The target is a type II toxin-antitoxin system death-on-curing family toxin from Candidatus Aenigmatarchaeota archaeon.

Target sequence: MKIEYPSVDDIINANKKAVELLRATKAEKHEILAPKYKIEEIIEKAKGCEGSIKKKAAFLLVEINRKHLFASANKRTSFLVSADFLLANEGKIPLKRKEDVKFLIEIREGKRDLEEVIRWLDG

Starting nanobody (VHH), numbered sequentially along the chain: QVQLVESGGALVQPGGSLRLSCAASGFTLSDYAVRWYRQAPGKEREWVAGMGRVMPSPSYEDSVKGRFTISRDDARNTVYLQMNSLKPEDTAVYYCNVLMDEEYWGQGTQVTVSS

Folding the sequences together gives this model.
């Protein structure tokens, strides 16, 4: 069983799309703050993470949400990447239908553990 | 107004090919993940293929891998499902689906594979 992971470029493009589509303010812009090797580390940790596709999706969501890789839209980026990861690997499993900004903020604030994120991704 | 319209369904012999289309209006299709589903008589609707918006690799249900191909034409705001080597068990109504603020579905197009 081969799992399809996002590339560094996929994650960067997800931020570009998040800023363009879901812009919260005019000040938002697509700008990479972290060196690319930090993005690579997240991907490699997801590959090394034992567990289900949903656990890996939750890991990607939490890491991208919290790591401040981009100037803006980190929360939205985390959702886009995790949603596409689920689609690529478990296309029949429903993803939560829309971005839930409050839940994503709670993840950033450390109020949600990984199991809660996994259950949220299940819908 | 968001609208999805499937077309291309037909009666075809086993081993034949069909290309289904899903034309989108009211939104830009490439901004969203798109999926194909099918529903055979008396069965639950099942996922067939999908294409994400940020990870370009398409995904397929195991029984259609190597036979079906999902693709997208941004200029026509349309997603396609190329179906080759069709089998009687592929007989179903095929639907396209987009998840935006909620799920949107087309009306479906009938594919019948029969001698």

All structures and binding effects here were computed, and would need experiments to confirm them.

Round 1 tried S59→R in the binder's CDR2, where serine hydrogen-bonded to the backbone of target L87 and lay against A88. With arginine introduced, binding was predicted to weaken. Arginine bonded to the backbone of target A88 instead, apparently a poor substitute for serine's short link to the helix.

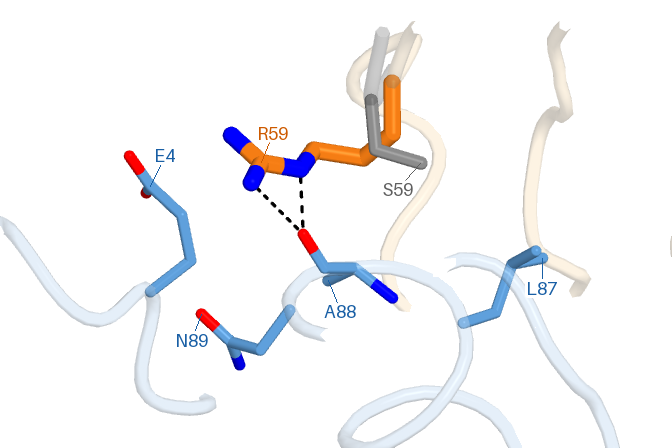
S59→R near target L87 and A88, with the old side chain gray, the new one orange and target residues blue. The close-ups each come from a single predicted structure, whose polar contacts are dashed; a bond that most other predictions lack is treated as absent in the text.

Round 2 combined G50→T/R53→M/S59→D in CDR2. G50 grazed target L87, S59 bonded to that residue's backbone, and R53 lay against target L80 with a backbone hydrogen bond to D84. Our model estimated that the set greatly diminished binding. No reliable pose emerged, and no single mutation could be blamed.

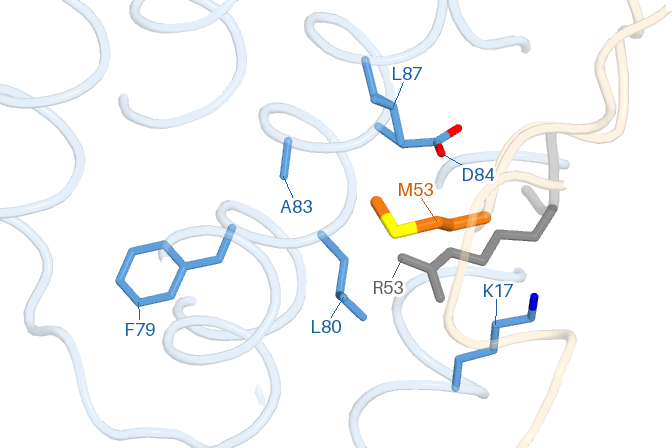
R53→M near target K17, L80 and D84.

Round 3 tested V54→T in CDR2. Valine nestled among target A14, K17, L80 and D84, making a backbone hydrogen bond to the last. The mutation rendered the binder far less potent in predicted binding, with no dependable pose. Threonine has nearly valine's shape, so the likely cost was burying a hydroxyl in place of a methyl group.

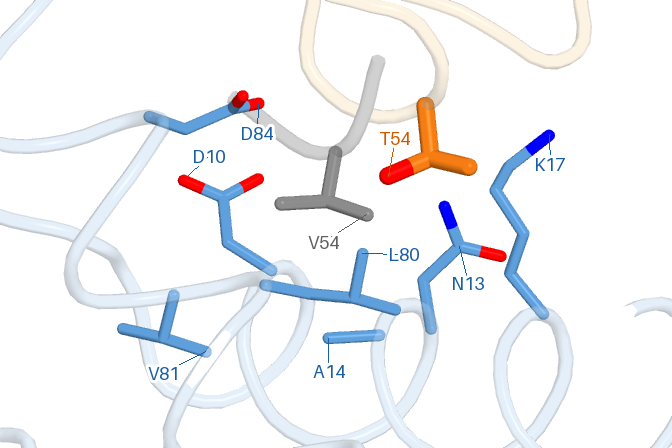
V54→T laid onto the earlier pose, among target A14, K17, L80 and D84.

Round 4 made D31→F in CDR1, where aspartate formed a salt bridge with target K17 and touched L21. Engineered into the starting design, the mutation tightened predicted binding, and this variant became the baseline. The ring rested on target K17, E20 and L21, while binder R53 gained a backbone hydrogen bond to K17 and a salt bridge with D84. Covering the leucine and the carbon stems of its charged neighbours was probably worth more than an exposed ion pair.

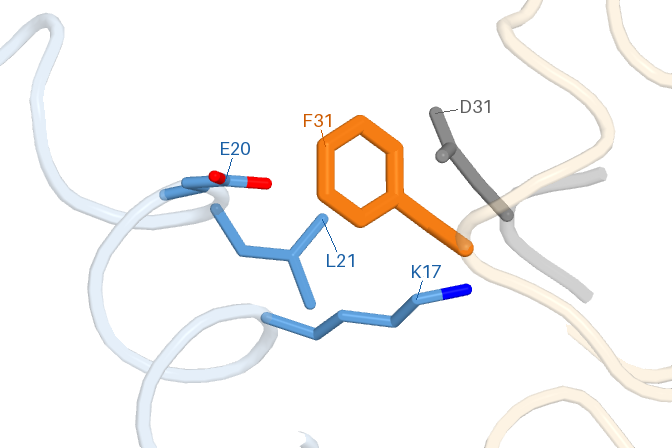
D31→F beside target K17, E20 and L21.

Round 5 tried R35→P in CDR1, replacing an arginine that leaned on target L87. Put simply, the modelled binder stuck far less tightly. Proline touched target I93 instead, and binder S57 lost its hydrogen bond and packing with target E4. Proline lacks a backbone NH and may have distorted the strand supporting the binding loops.

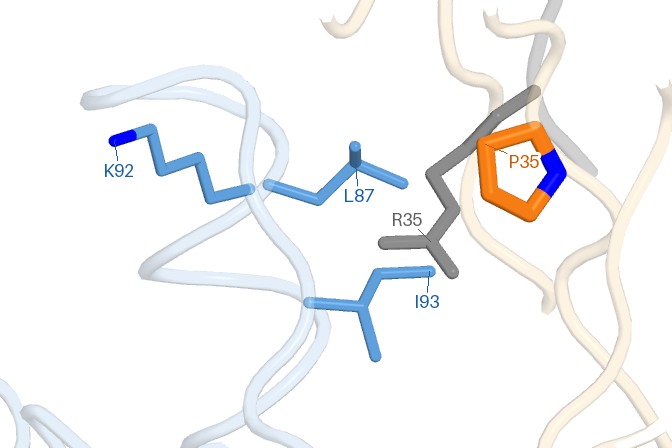
R35→P near target L87, K92 and I93.

Round 6 tested M55→S in CDR2. Methionine reached target E4, Y5, P6, D10, D84 and F85, with a backbone hydrogen bond to D84. With serine in its place, binding was expected to weaken sharply. The binder could not be placed reliably, plausibly because a small polar side chain left a largely hydrophobic pocket empty.

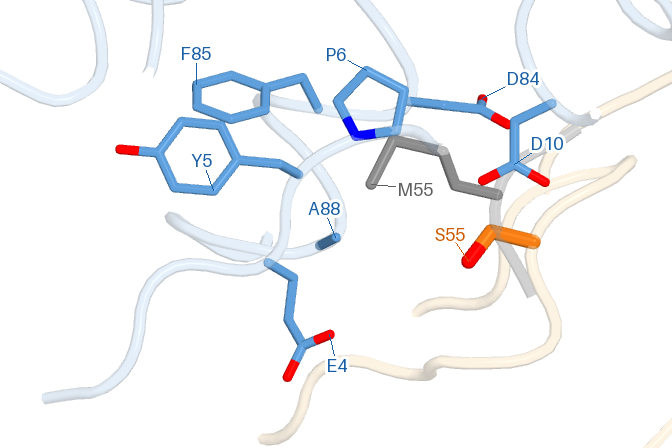
M55→S laid onto the earlier pose, among target Y5, P6, D84 and F85.

Round 7 made S59→L, at the serine bonded to the backbone of target L87. Our model estimated that this greatly diminished binding, and gave no trustworthy pose. Leucine's side chain cannot form that hydrogen bond, and its bulk may have crowded the helix.

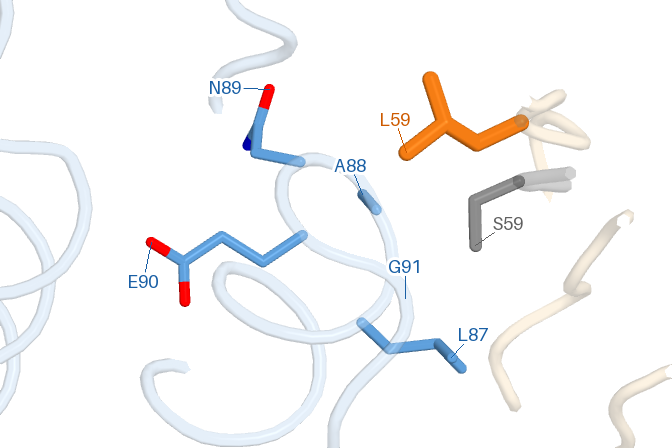
S59→L near target L87, A88 and G91.

Round 8 combined S30→M/Y32→F/G50→L. In CDR1, S30 had a backbone hydrogen bond to target K17 and Y32 brushed target L21, while G50 in CDR2 grazed target L87. Together they rendered the binder far less potent in computed binding. Its placement was uncertain, and crowding at position 50 was only one possible cause.

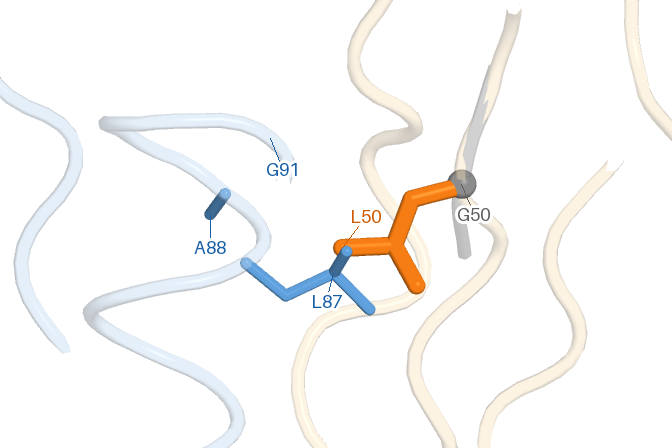
G50→L laid onto the earlier pose, near target L87, A88 and G91.

Round 9 tried R53→Y/S57→H/L99→I across CDR2 and CDR3. R53 contacted target K17 and L80 and paired with D84, S57 hydrogen-bonded to target E4, and L99 touched target L95. Engineered into the baseline, the set loosened predicted binding considerably. Y53 added contacts with target A83 and I93, and I99 also reached I93, but the salt bridge and the bond to E4 disappeared. Binder F31, W47 and V54 lost interactions too, suggesting that the new packing came at the expense of the wider fit.

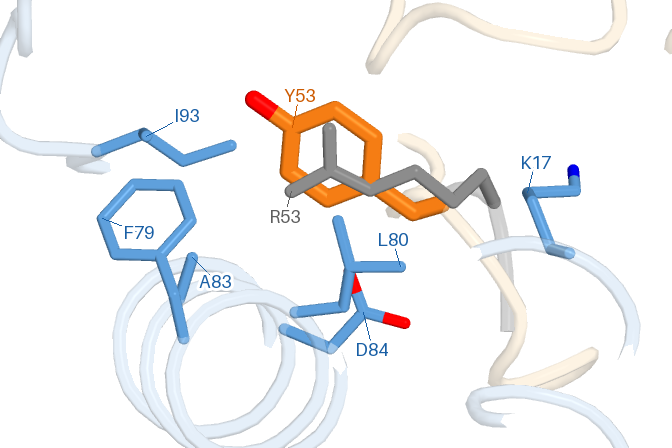
R53→Y among target L80, A83, D84 and I93.

Round 10 tested S59→Y, at the serine that sat against target L87 and A88. Put simply, the binder was predicted to stick less tightly. Tyrosine spread across target A88, N89, E90 and G91, but the broader contact apparently did not repay the lost hydrogen bond to L87.

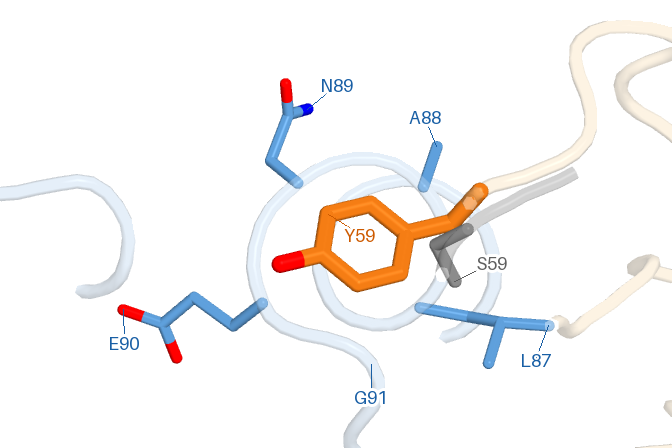
S59→Y alongside target L87 through G91.

Round 11 combined A33→V/R53→Y/E102→P, one in each CDR. A33 skimmed target D84, L87 and I93, R53 held its salt bridge to target D84, and E102 had no lasting contact. With these introduced, binding was predicted to weaken greatly. No convincing pose remained. Losing the salt bridge may have contributed, but the mutations' effects could not be separated.

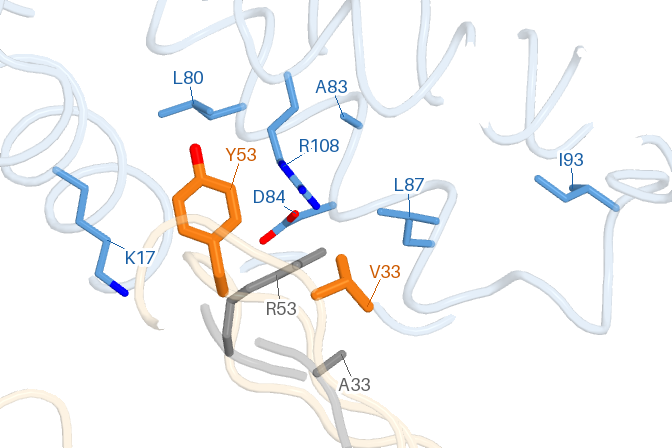
R53→Y and A33→V near target L80, D84, L87 and I93.

Round 12 made P58→G, at a CDR2 proline with no persistent target contact. Our model estimated that it boosted binding, and it joined F31 in the baseline. Glycine also stayed clear of the target, while binder D101 in CDR3 gained a backbone hydrogen bond to target K98. Local contacts did not explain the gain, though a freer backbone may have let the binder settle better.

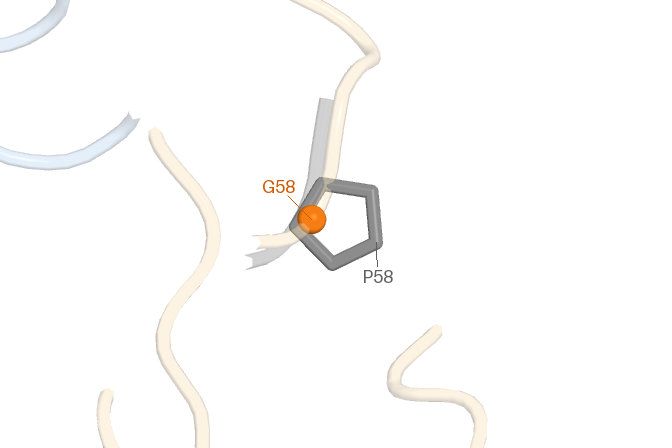
P58→G, with no target residue close enough to be drawn.

Round 13 tried T28→D/R53→V/P56→I. T28 in CDR1 had no stable contact, R53 engaged target K17, L80 and D84, and P56 in CDR2 brushed target D10. The set rendered the binder more potent in predicted binding, and all three entered the baseline. V53 lay against target K17 and L80 and kept the backbone bond to D84 without the salt bridge, while binder D28 and I56 made no lasting contacts. Binder S30 gained a hydrogen bond to target K17, V54 traded packing on target D84 for D10 and L80, and S57 eased off target E4. A snugger loop may have helped, but no mutation could be credited alone.

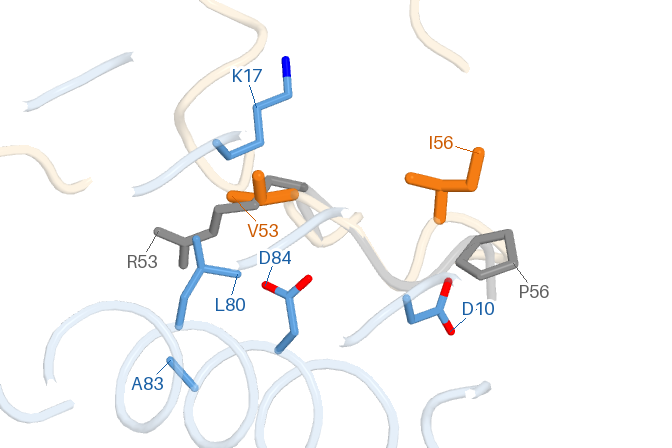
R53→V and P56→I near target D10, K17, L80 and D84.

Round 14 combined V34→A/S57→P/E103→D. S57 only grazed target E4, and neither V34 in CDR1 nor E103 in CDR3 touched the target consistently. Engineered into the baseline, they greatly loosened modelled binding. D103 brushed target R97, P57 made no steady contact, and the newly gained bonds from binder S30 and D101 vanished. A smaller side chain in the binder's core or a stiffer CDR2 might have displaced the loops.

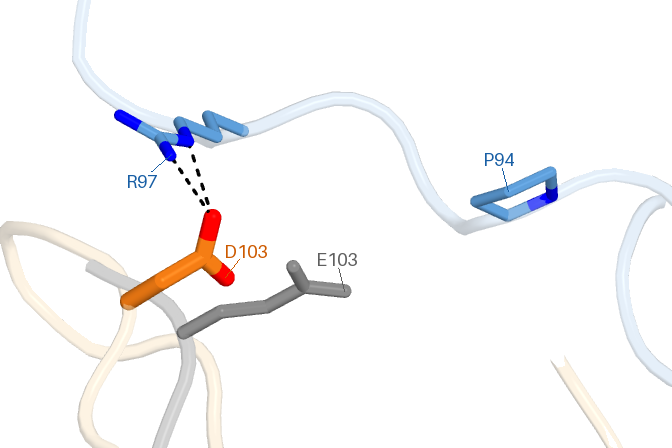
E103→D near target P94 and R97.

Round 15 tested V53→F, at the valine resting on target K17 and L80. Put simply, the binder was expected to stick far less tightly. Phenylalanine still touched both, but the pose shifted: binder F31 came off target K17 and E20, and binder S30 lost a hydrogen bond to K17. The rigid ring probably pushed CDR1 out of position.

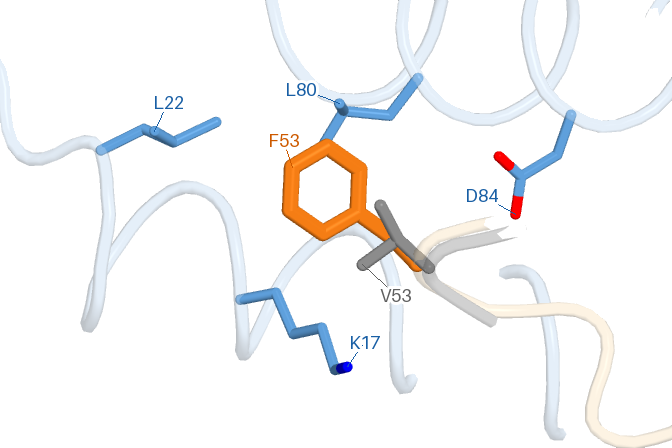
V53→F among target K17, L22, L80 and D84.

Round 16 made S59→T, adding a methyl group to the serine bonded to target L87. With threonine introduced, binding was predicted to weaken. It touched target L87 and A88 without forming the hydrogen bond, perhaps because branching turned its hydroxyl away.

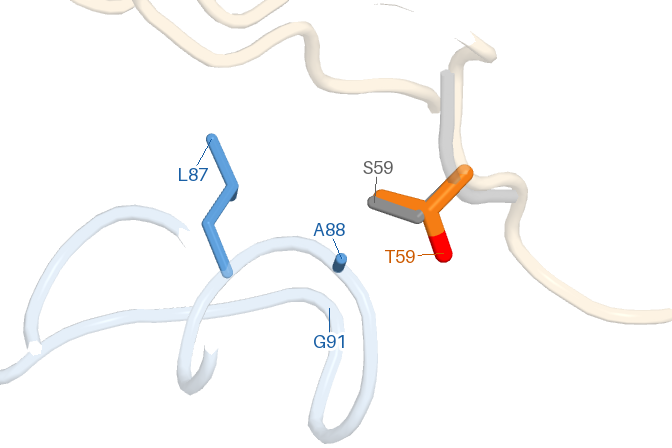
S59→T near target L87, A88 and G91.

Round 17 tried G52→W in CDR2, where glycine lightly touched target D84 and L87. Our model estimated that it severely diminished binding. No credible pose was found, most likely because tryptophan had no room where the loop ran close to the helix.

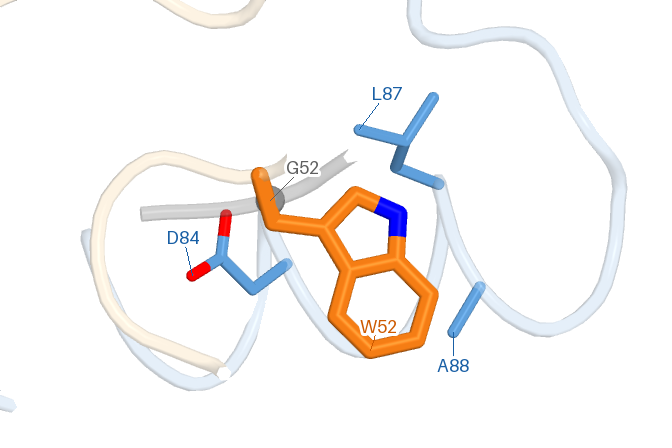
G52→W near target D84, L87 and A88.

The best design carried T28→D/D31→F/R53→V/P56→I/P58→G. It had a confidently modelled interface and was predicted to bind far better than the starting nanobody.

Final sequence: QVQLVESGGALVQPGGSLRLSCAASGFDLSFYAVRWYRQAPGKEREWVAGMGVVMISGSYEDSVKGRFTISRDDARNTVYLQMNSLKPEDTAVYYCNVLMDEEYWGQGTQVTVSS

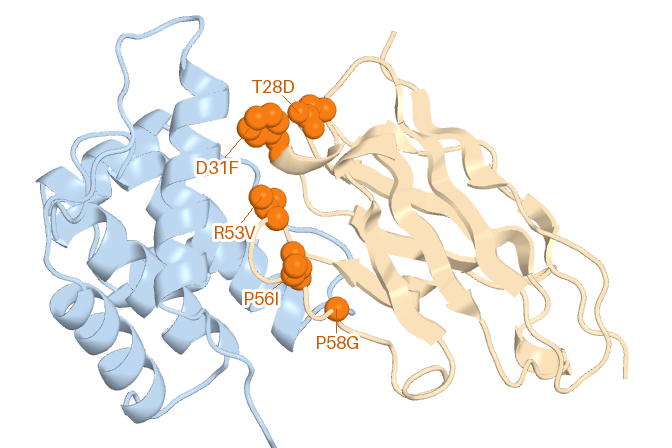
The final complex, with the target pale blue, the binder pale orange and side chains that differ from the start as orange spheres.

For this target, the predictions favored a CDR2 whose positions 53 to 55 all made backbone hydrogen bonds to target D84. Their side chains were best nonpolar: valines at 53 and 54 against target L80 and the neighbouring helix, and a long methionine at 55 reaching target Y5, P6 and F85. Serine at 59, bonded to the backbone of target L87, outdid every replacement tried. In CDR1, they favored an aromatic ring at 31 over target K17, E20 and L21, with binder S30 bonding to K17. Binder R35, framework W47 and D101 completed the interface at target L87, G91 with K92, and K98 respectively, and glycine was preferred to proline at 58.

The predictions argued against polar replacements at binder positions 54 and 55, bulk at 52, an aromatic ring at 53 and proline at 35. Salt bridges at 31 and 53 appeared dispensable when close nonpolar packing took their place.